# Design review: a minibinder against a Csu type fimbrial protein from *Collimonas*

The target is a Csu type fimbrial protein from *Collimonas*; the sequence shown may be one domain of it. The binder is a 66-residue minibinder. Every structure and outcome described here was computed by a structural model; the effects are plausible, but none has been measured.

Target sequence: MKYTPGYLSNAGVMAFATVAATALAASDKAAVKASVAANCTIVVVGELNFGALDQSSNESTATGSVFYWCTKGTPYTITLDNGENYDAGSAKRQMKQLGGPGLLPYQLSIDKESGIGNGLPVNARAVLSGTIFGHDIRSSVAADYVDNVTVTIEP

Starting binder sequence: MKYNQELKVINDGGKKLLVIIKTPEGLEFPFEGVRDEEVVKKLVKNISDFFKIDPSEYEIIYEDLN

## The starting design and how it sat

The binder's first strand, N4 to I10, did much of the work. With the loop residues beside it, it formed backbone hydrogen bonds with two stretches of the target, one running from I42 to F50 and the other from Y145 to I153. Its L7 and V9 sat among nonpolar target side chains, while the side chain of Q5 hydrogen-bonded to the target backbone at I42, V43 and V45.

Two other elements completed the interface. On strand 3, F29, P30 and F31 lay against target F67. On the helix, L43, N46, I47 and F50 covered target V43 and V44, with F50 also reaching T41 and W69. This was the first reference.

## Q5I with F29H

Introduced into this binder, the pair Q5I and F29H was predicted to be a large setback for binding. Q5 had held the target backbone through its side chain and also touched V44 and V45; F29 had rested on target F67 and N123. The model found no placement of the variant it could trust, so the new contacts can't be read. Isoleucine cannot make the glutamine's side-chain hydrogen bonds, which may have contributed, but the pair doesn't show which mutation did the harm. The reference stayed as it was.

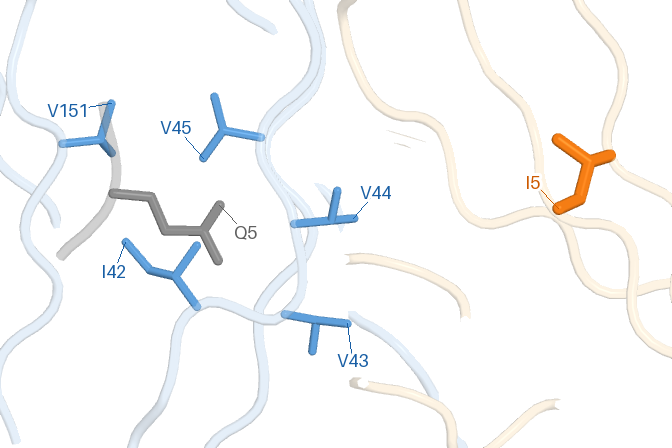
Q5I laid onto the earlier design's pose, with the old side chain gray, the new one orange and target residues I42, V43, V44, V45 and V151 blue. These views use one predicted model apiece and draw its polar contacts as dashes; only those that persist from model to model count as bonds in the text.

## V9N with F51H

Basically, V9N and F51H together pushed predicted binding sharply downward. V9 had been enclosed by target L48, F50, M95, Y106 and D147, whereas F51, on the helix, had no lasting contact with the target. Again the model gave no reliable placement. A polar asparagine probably suits V9's largely nonpolar surroundings poorly, though F51H could have added to the loss. The reference was unchanged.

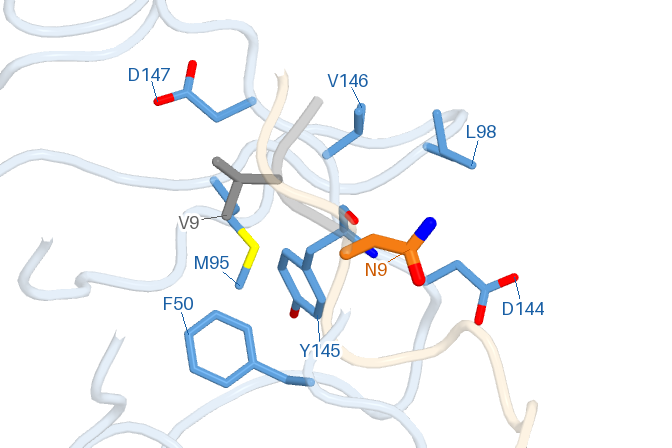
V9N laid onto the earlier design's pose, with target residues F50, M95, L98, D144, Y145, V146 and D147.

## L7Y with D12N

The predicted effect of L7Y and D12N on binding was negative. L7 had nestled among V45, E47, L108, L128 and V149 of the target. Y7 kept the backbone pairing with V149 and touched more residues, including G64, S65 and V66, but L108 was no longer among them. N12 still bonded to N49, now through its backbone. Nearby, Q5 lost its bonds to the backbone of I42 and V43. The larger, more polar tyrosine may have disturbed its neighbors, though the two mutations weren't separated. The reference stood.

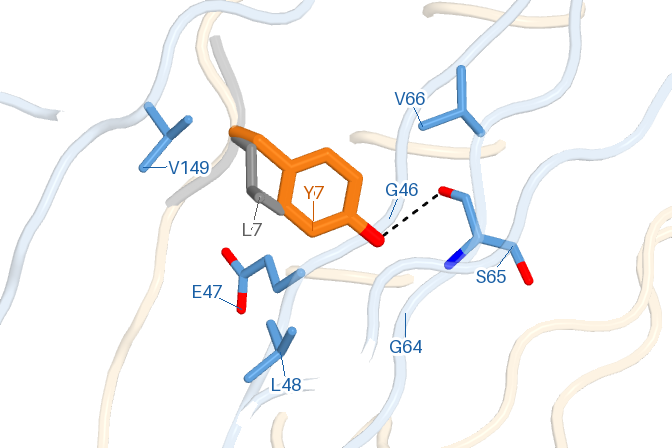
L7Y, with target residues G46, E47, L48, G64, S65, V66 and V149.

## N11D

With N11D applied, contact with the target was predicted to weaken greatly. The N11 side chain had hydrogen-bonded to the target backbone at A143 and Y145. D11 kept the backbone pairing with Y145 and touched L53 and M95, but both side-chain bonds vanished, and neighboring V9 lost L48 and F50. Target D144 lies between A143 and Y145 in sequence, so the new negative charge was probably unwelcome there. The reference did not change.

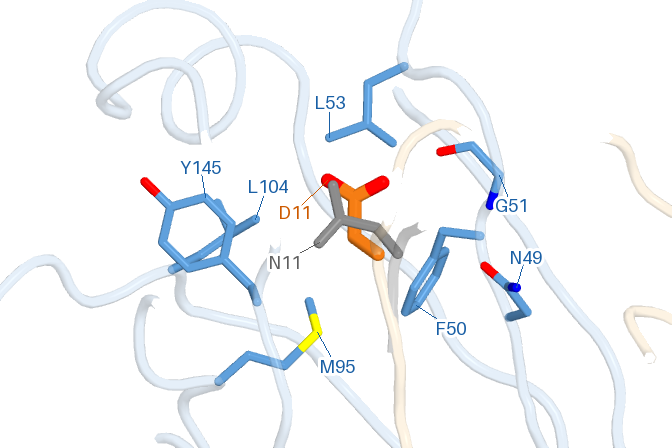
N11D, with target residues N49, F50, G51, L53, M95, L104 and Y145.

## K2N with I10L

For the K2N and I10L variant, predicted affinity for the target rose relative to the reference. N2 kept the same backbone hydrogen bonds to T41 and I42 that K2 had made. L10 kept its backbone pairing with L48 and F50 and its contact with N49, exchanging V146 for E47. K16 lost its bond to the backbone of T61. These modest changes don't explain the gain, nor do they show which mutation supplied it. Both were carried forward, making this design the new reference.

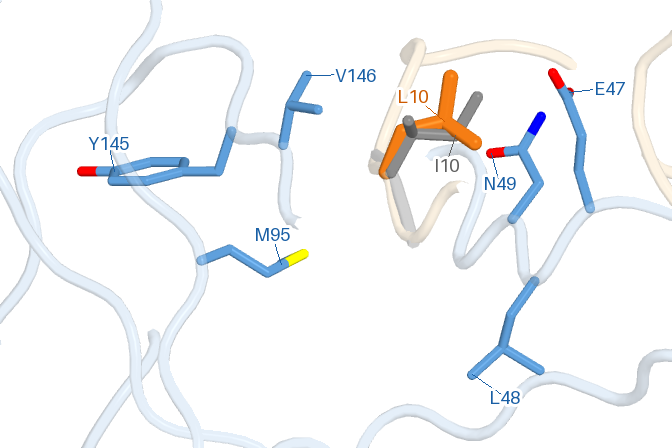
I10L, with target residues E47, L48, N49, M95, Y145 and V146.

## L10F

When L10F was put into the binder, predicted affinity for the target held about level. L10 had touched E47 and N49; F10 touched both, plus L48 and V146, with its backbone pairing intact. Against that, N11 lost its contact with Y145 and D12 its bond to N49. The extra contacts of a larger side chain may simply have been offset by these losses. The reference kept L10.

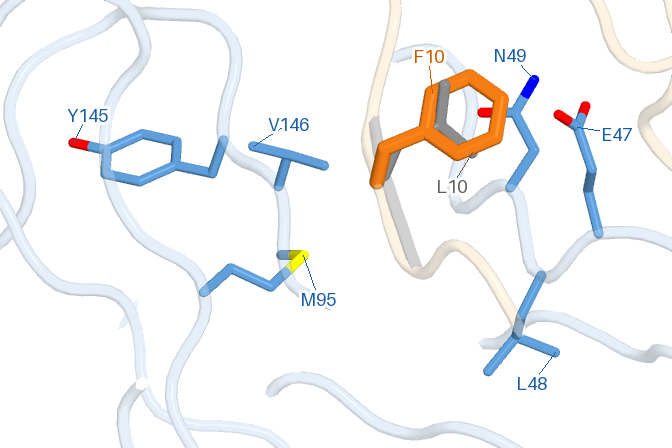
L10F, with target residues E47, L48, N49, M95, Y145 and V146.

## K16L

Introduced into this binder, K16L was predicted to be an improvement for binding. In the reference, K16 sat in a loop without a lasting target contact. L16 settled against target N49, while D12 lost its hydrogen bond to that same residue. Replacing a charged side chain with a nonpolar one may have made it less costly to bury here, but one new contact is thin evidence. L16 was carried forward in the new reference.

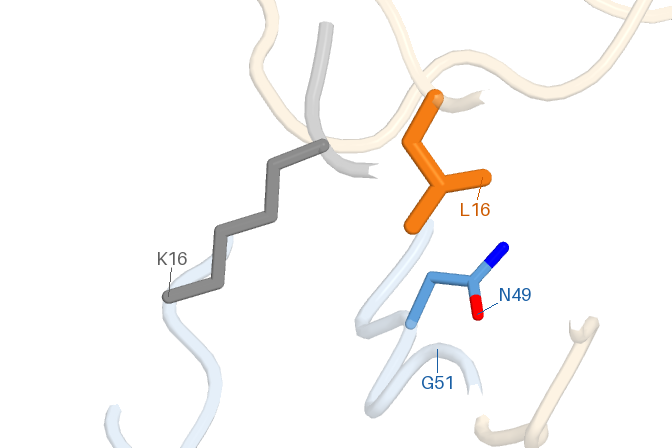
K16L, with target residues N49 and G51.

## Y3L

Basically, Y3L was predicted to push binding nowhere. Y3 had hydrogen-bonded to target N39 and touched C40, besides pairing through its backbone with I153. L3 kept only the backbone pairing, while L27 elsewhere gained a contact with N123. The tyrosine's side-chain contacts therefore seem to have been worth little overall. Y3 stayed in the reference.

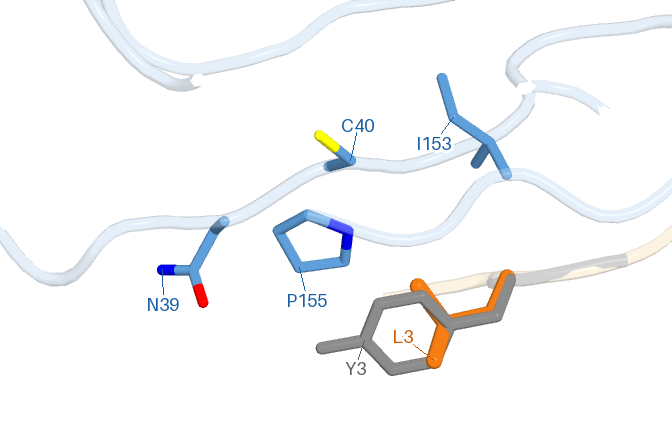
Y3L, with target residues N39, C40, I153 and P155.

## L10I

The predicted effect of L10I on binding was neutral. This restored the starting residue at position 10 while leaving N2 and L16 in place. I10 kept the backbone pairing with L48 and F50 and the contact with N49, and traded E47 for V146. Leucine and isoleucine are similar in size and both nonpolar, which probably accounts for the tie. The reference kept L10.

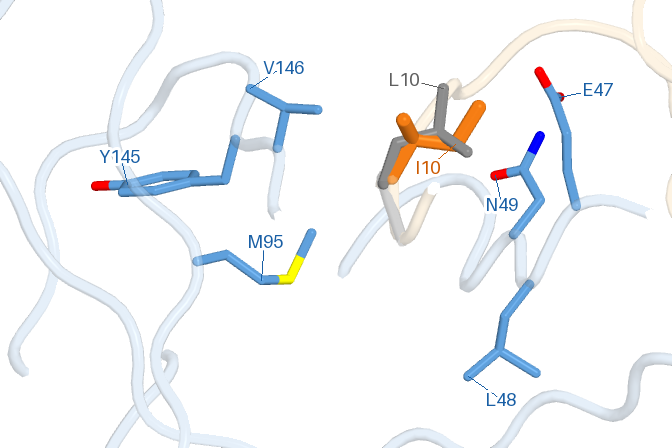
L10I, with target residues E47, L48, N49, M95, Y145 and V146.

## L10A with F31Y

When L10A and F31Y were applied, contact with the target was predicted to weaken. A10 kept the backbone pairing but lost the side-chain contacts with E47 and N49. F31 had rested against V44, G46 and F67; Y31 held no lasting contact. V9 also lost L48 and F50. Alanine's small side chain and the tyrosine's added polarity are both plausible causes, and the pair leaves their shares unknown. The reference stood.

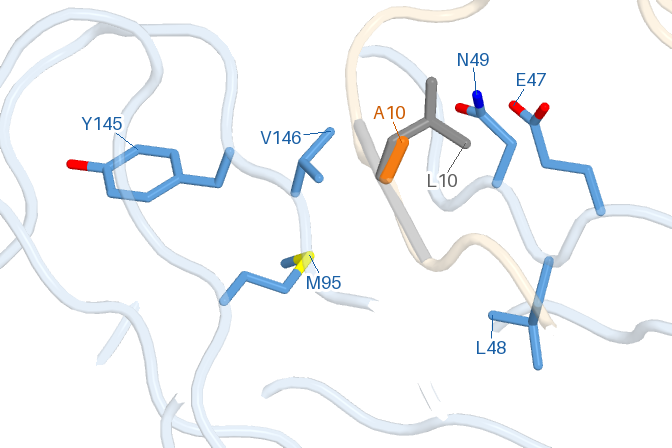
L10A, with target residues E47, L48, N49, M95, Y145 and V146.

## Y3K with E28H

For the Y3K and E28H variant, predicted affinity for the target fell far below the reference. Y3 had bonded to N39 and touched C40, and E28 had made a backbone hydrogen bond to N123. No dependable placement emerged for either replacement. Since Y3L had been tolerated, losing the tyrosine alone is an unlikely cause; the lysine's charge or E28H may be to blame. Neither was kept.

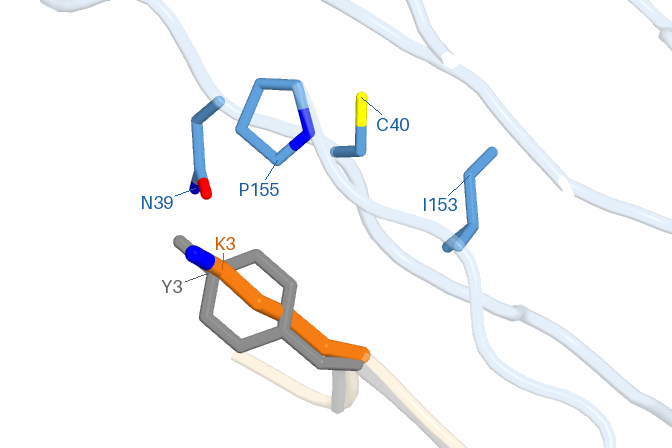
Y3K, with target residues N39, C40, I153 and P155.

## N4P with L10F

When N4P and L10F were put into the binder together, predicted affinity for the target fell heavily. N4 had touched T150 and T152 from the first strand, and L10 had touched E47 and N49. The model could not place the variant with confidence. L10F had been neutral by itself in the previous reference, so suspicion falls on N4P: proline lacks the backbone NH that strands use for pairing. The reference was retained.

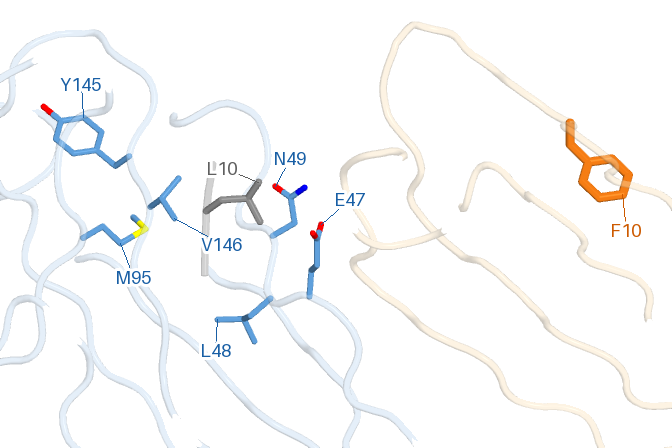
L10F laid onto the earlier design's pose, with target residues E47, L48, N49, M95, Y145 and V146.

## F29N

Introduced into this binder, F29N was predicted to be a large setback for binding. F29 had lain against target V43, F67 and N123. The model offered no trustworthy position for N29. Asparagine is smaller, polar and not aromatic, so it probably could not replace the phenylalanine's nonpolar contact. F29 remained in the reference.

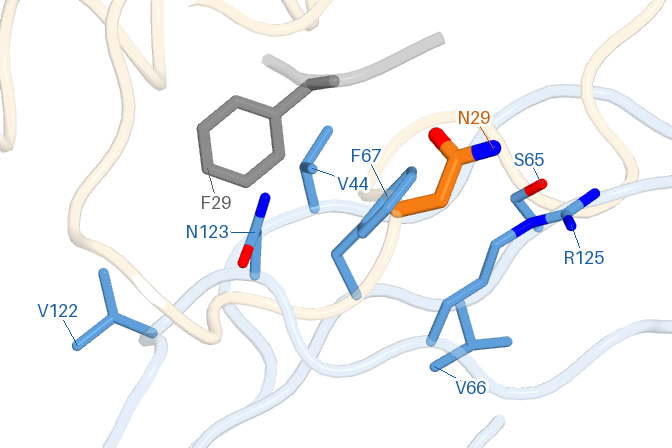
F29N laid onto the earlier design's pose, with target residues V44, S65, V66, F67, V122, N123 and R125.

## L7I with L27N

Basically, L7I and L27N together were predicted to push binding nowhere. I7 kept V45, L128 and the backbone pairing with V149; it gave up E47, L48 and L108 and gained V151. Position 27 had only faint contact with the target before and after. Q5 lost one bond, to the backbone of V45, and N11 gained a contact with D144. Keeping a nonpolar side chain at position 7 may explain the tolerance. The reference was unchanged.

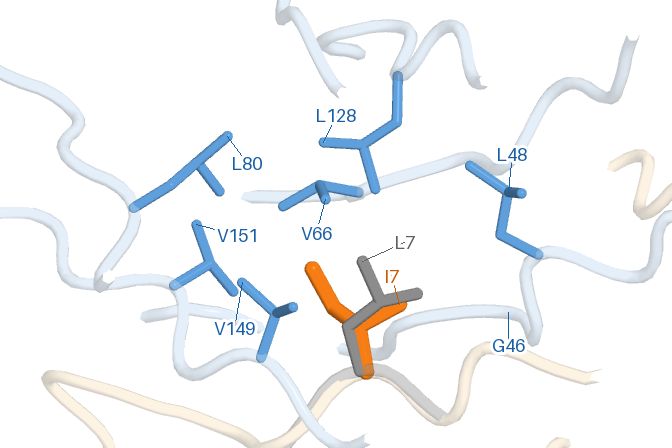
L7I, with target residues G46, L48, V66, L80, L128, V149 and V151.

## P30Q with R35K

The predicted effect of P30Q and R35K on binding was strongly negative. P30 had rested on target F67, and Q30 made only slight contact there. R35 had formed a salt bridge with target E47; K35 carried the same positive charge but held no lasting contact. K8 lost E47 as well. Losing the salt bridge probably hurt, but the share owed to P30Q is unresolved. The reference kept P30 and R35.

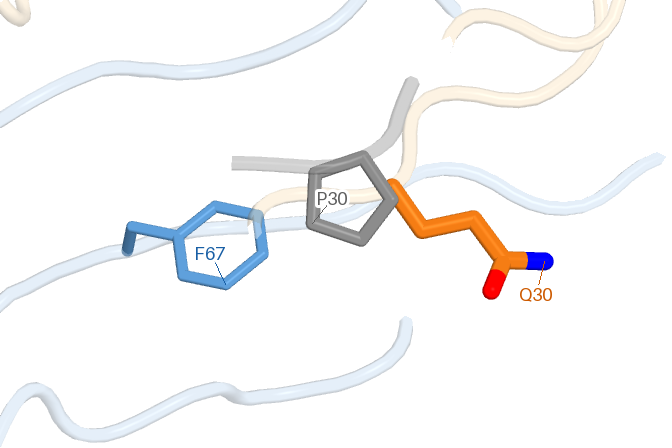
P30Q, with target residue F67.

## V9N

When V9N was applied by itself, contact with the target was predicted to weaken greatly. V9 still sat among L48, F50, M95, Y106 and D147, and once more no reliable placement was found for N9. The mutation was thus enough to cause a large loss without F51H, consistent with a polar side chain fitting badly there. V9 was retained.

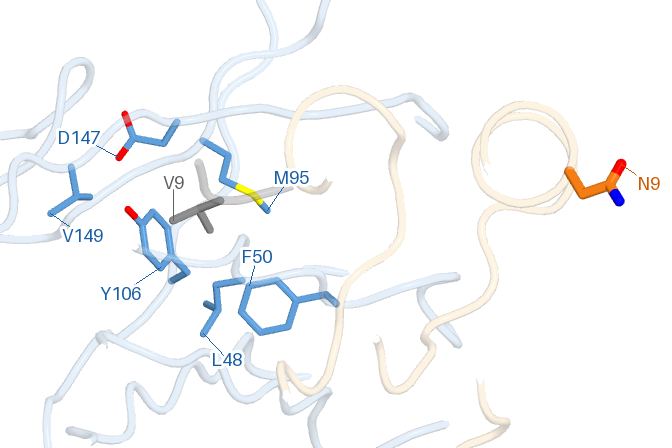
V9N laid onto the earlier design's pose, with target residues L48, F50, M95, Y106, D147 and V149.

## The final design

The best design overall was the starting binder with K2N, I10L and K16L, and it was predicted to bind better than the start.

Final binder sequence: MNYNQELKVLNDGGKLLLVIIKTPEGLEFPFEGVRDEEVVKKLVKNISDFFKIDPSEYEIIYEDLN

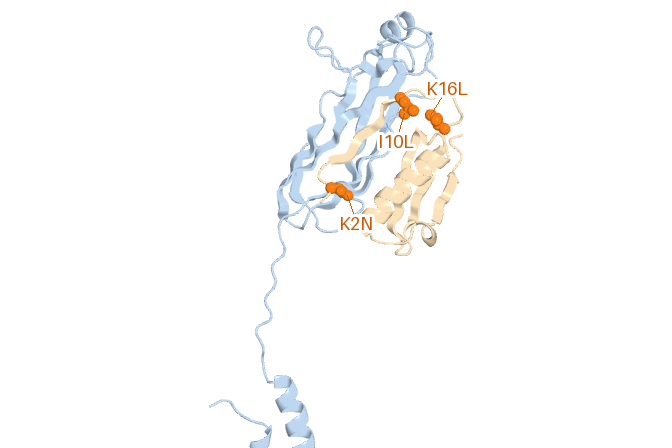
The whole final complex, with the target pale blue, the binder pale orange and the side chains that differ from the start shown as orange spheres.

## What this target wants from a binder

The predictions favor a first strand that pairs with both target stretches and presents nonpolar side chains. Position 9 is the clearest case: valine fits, and asparagine failed alone as well as in company. Position 7 seems to want a nonpolar side chain of leucine's size; isoleucine was tolerated alongside L27N, while tyrosine came with a loss alongside D12N. Position 10 accepted leucine, isoleucine or phenylalanine about equally, and alanine looks too small, though it was tried only with F31Y.

At position 11, the predictions favor asparagine's neutral side chain, which can bond to the target backbone, over negatively charged aspartate. At position 29 they favor phenylalanine against target F67, and asparagine alone was costly. Position 16 gained from leucine in place of lysine. Position 3 tolerated leucine, but lysine is a risk, with E28H sharing the doubt.

Some advice is less certain because mutations came together. Keeping Q5, P30 and R35 is prudent, as is avoiding proline at position 4. The gain that came with K2N and I10L has no clear owner, although the later tie between leucine and isoleucine at position 10 hints that K2N mattered more. Overall, the predictions advise against putting polar groups into the nonpolar contacts or negative charge beside A143 to Y145.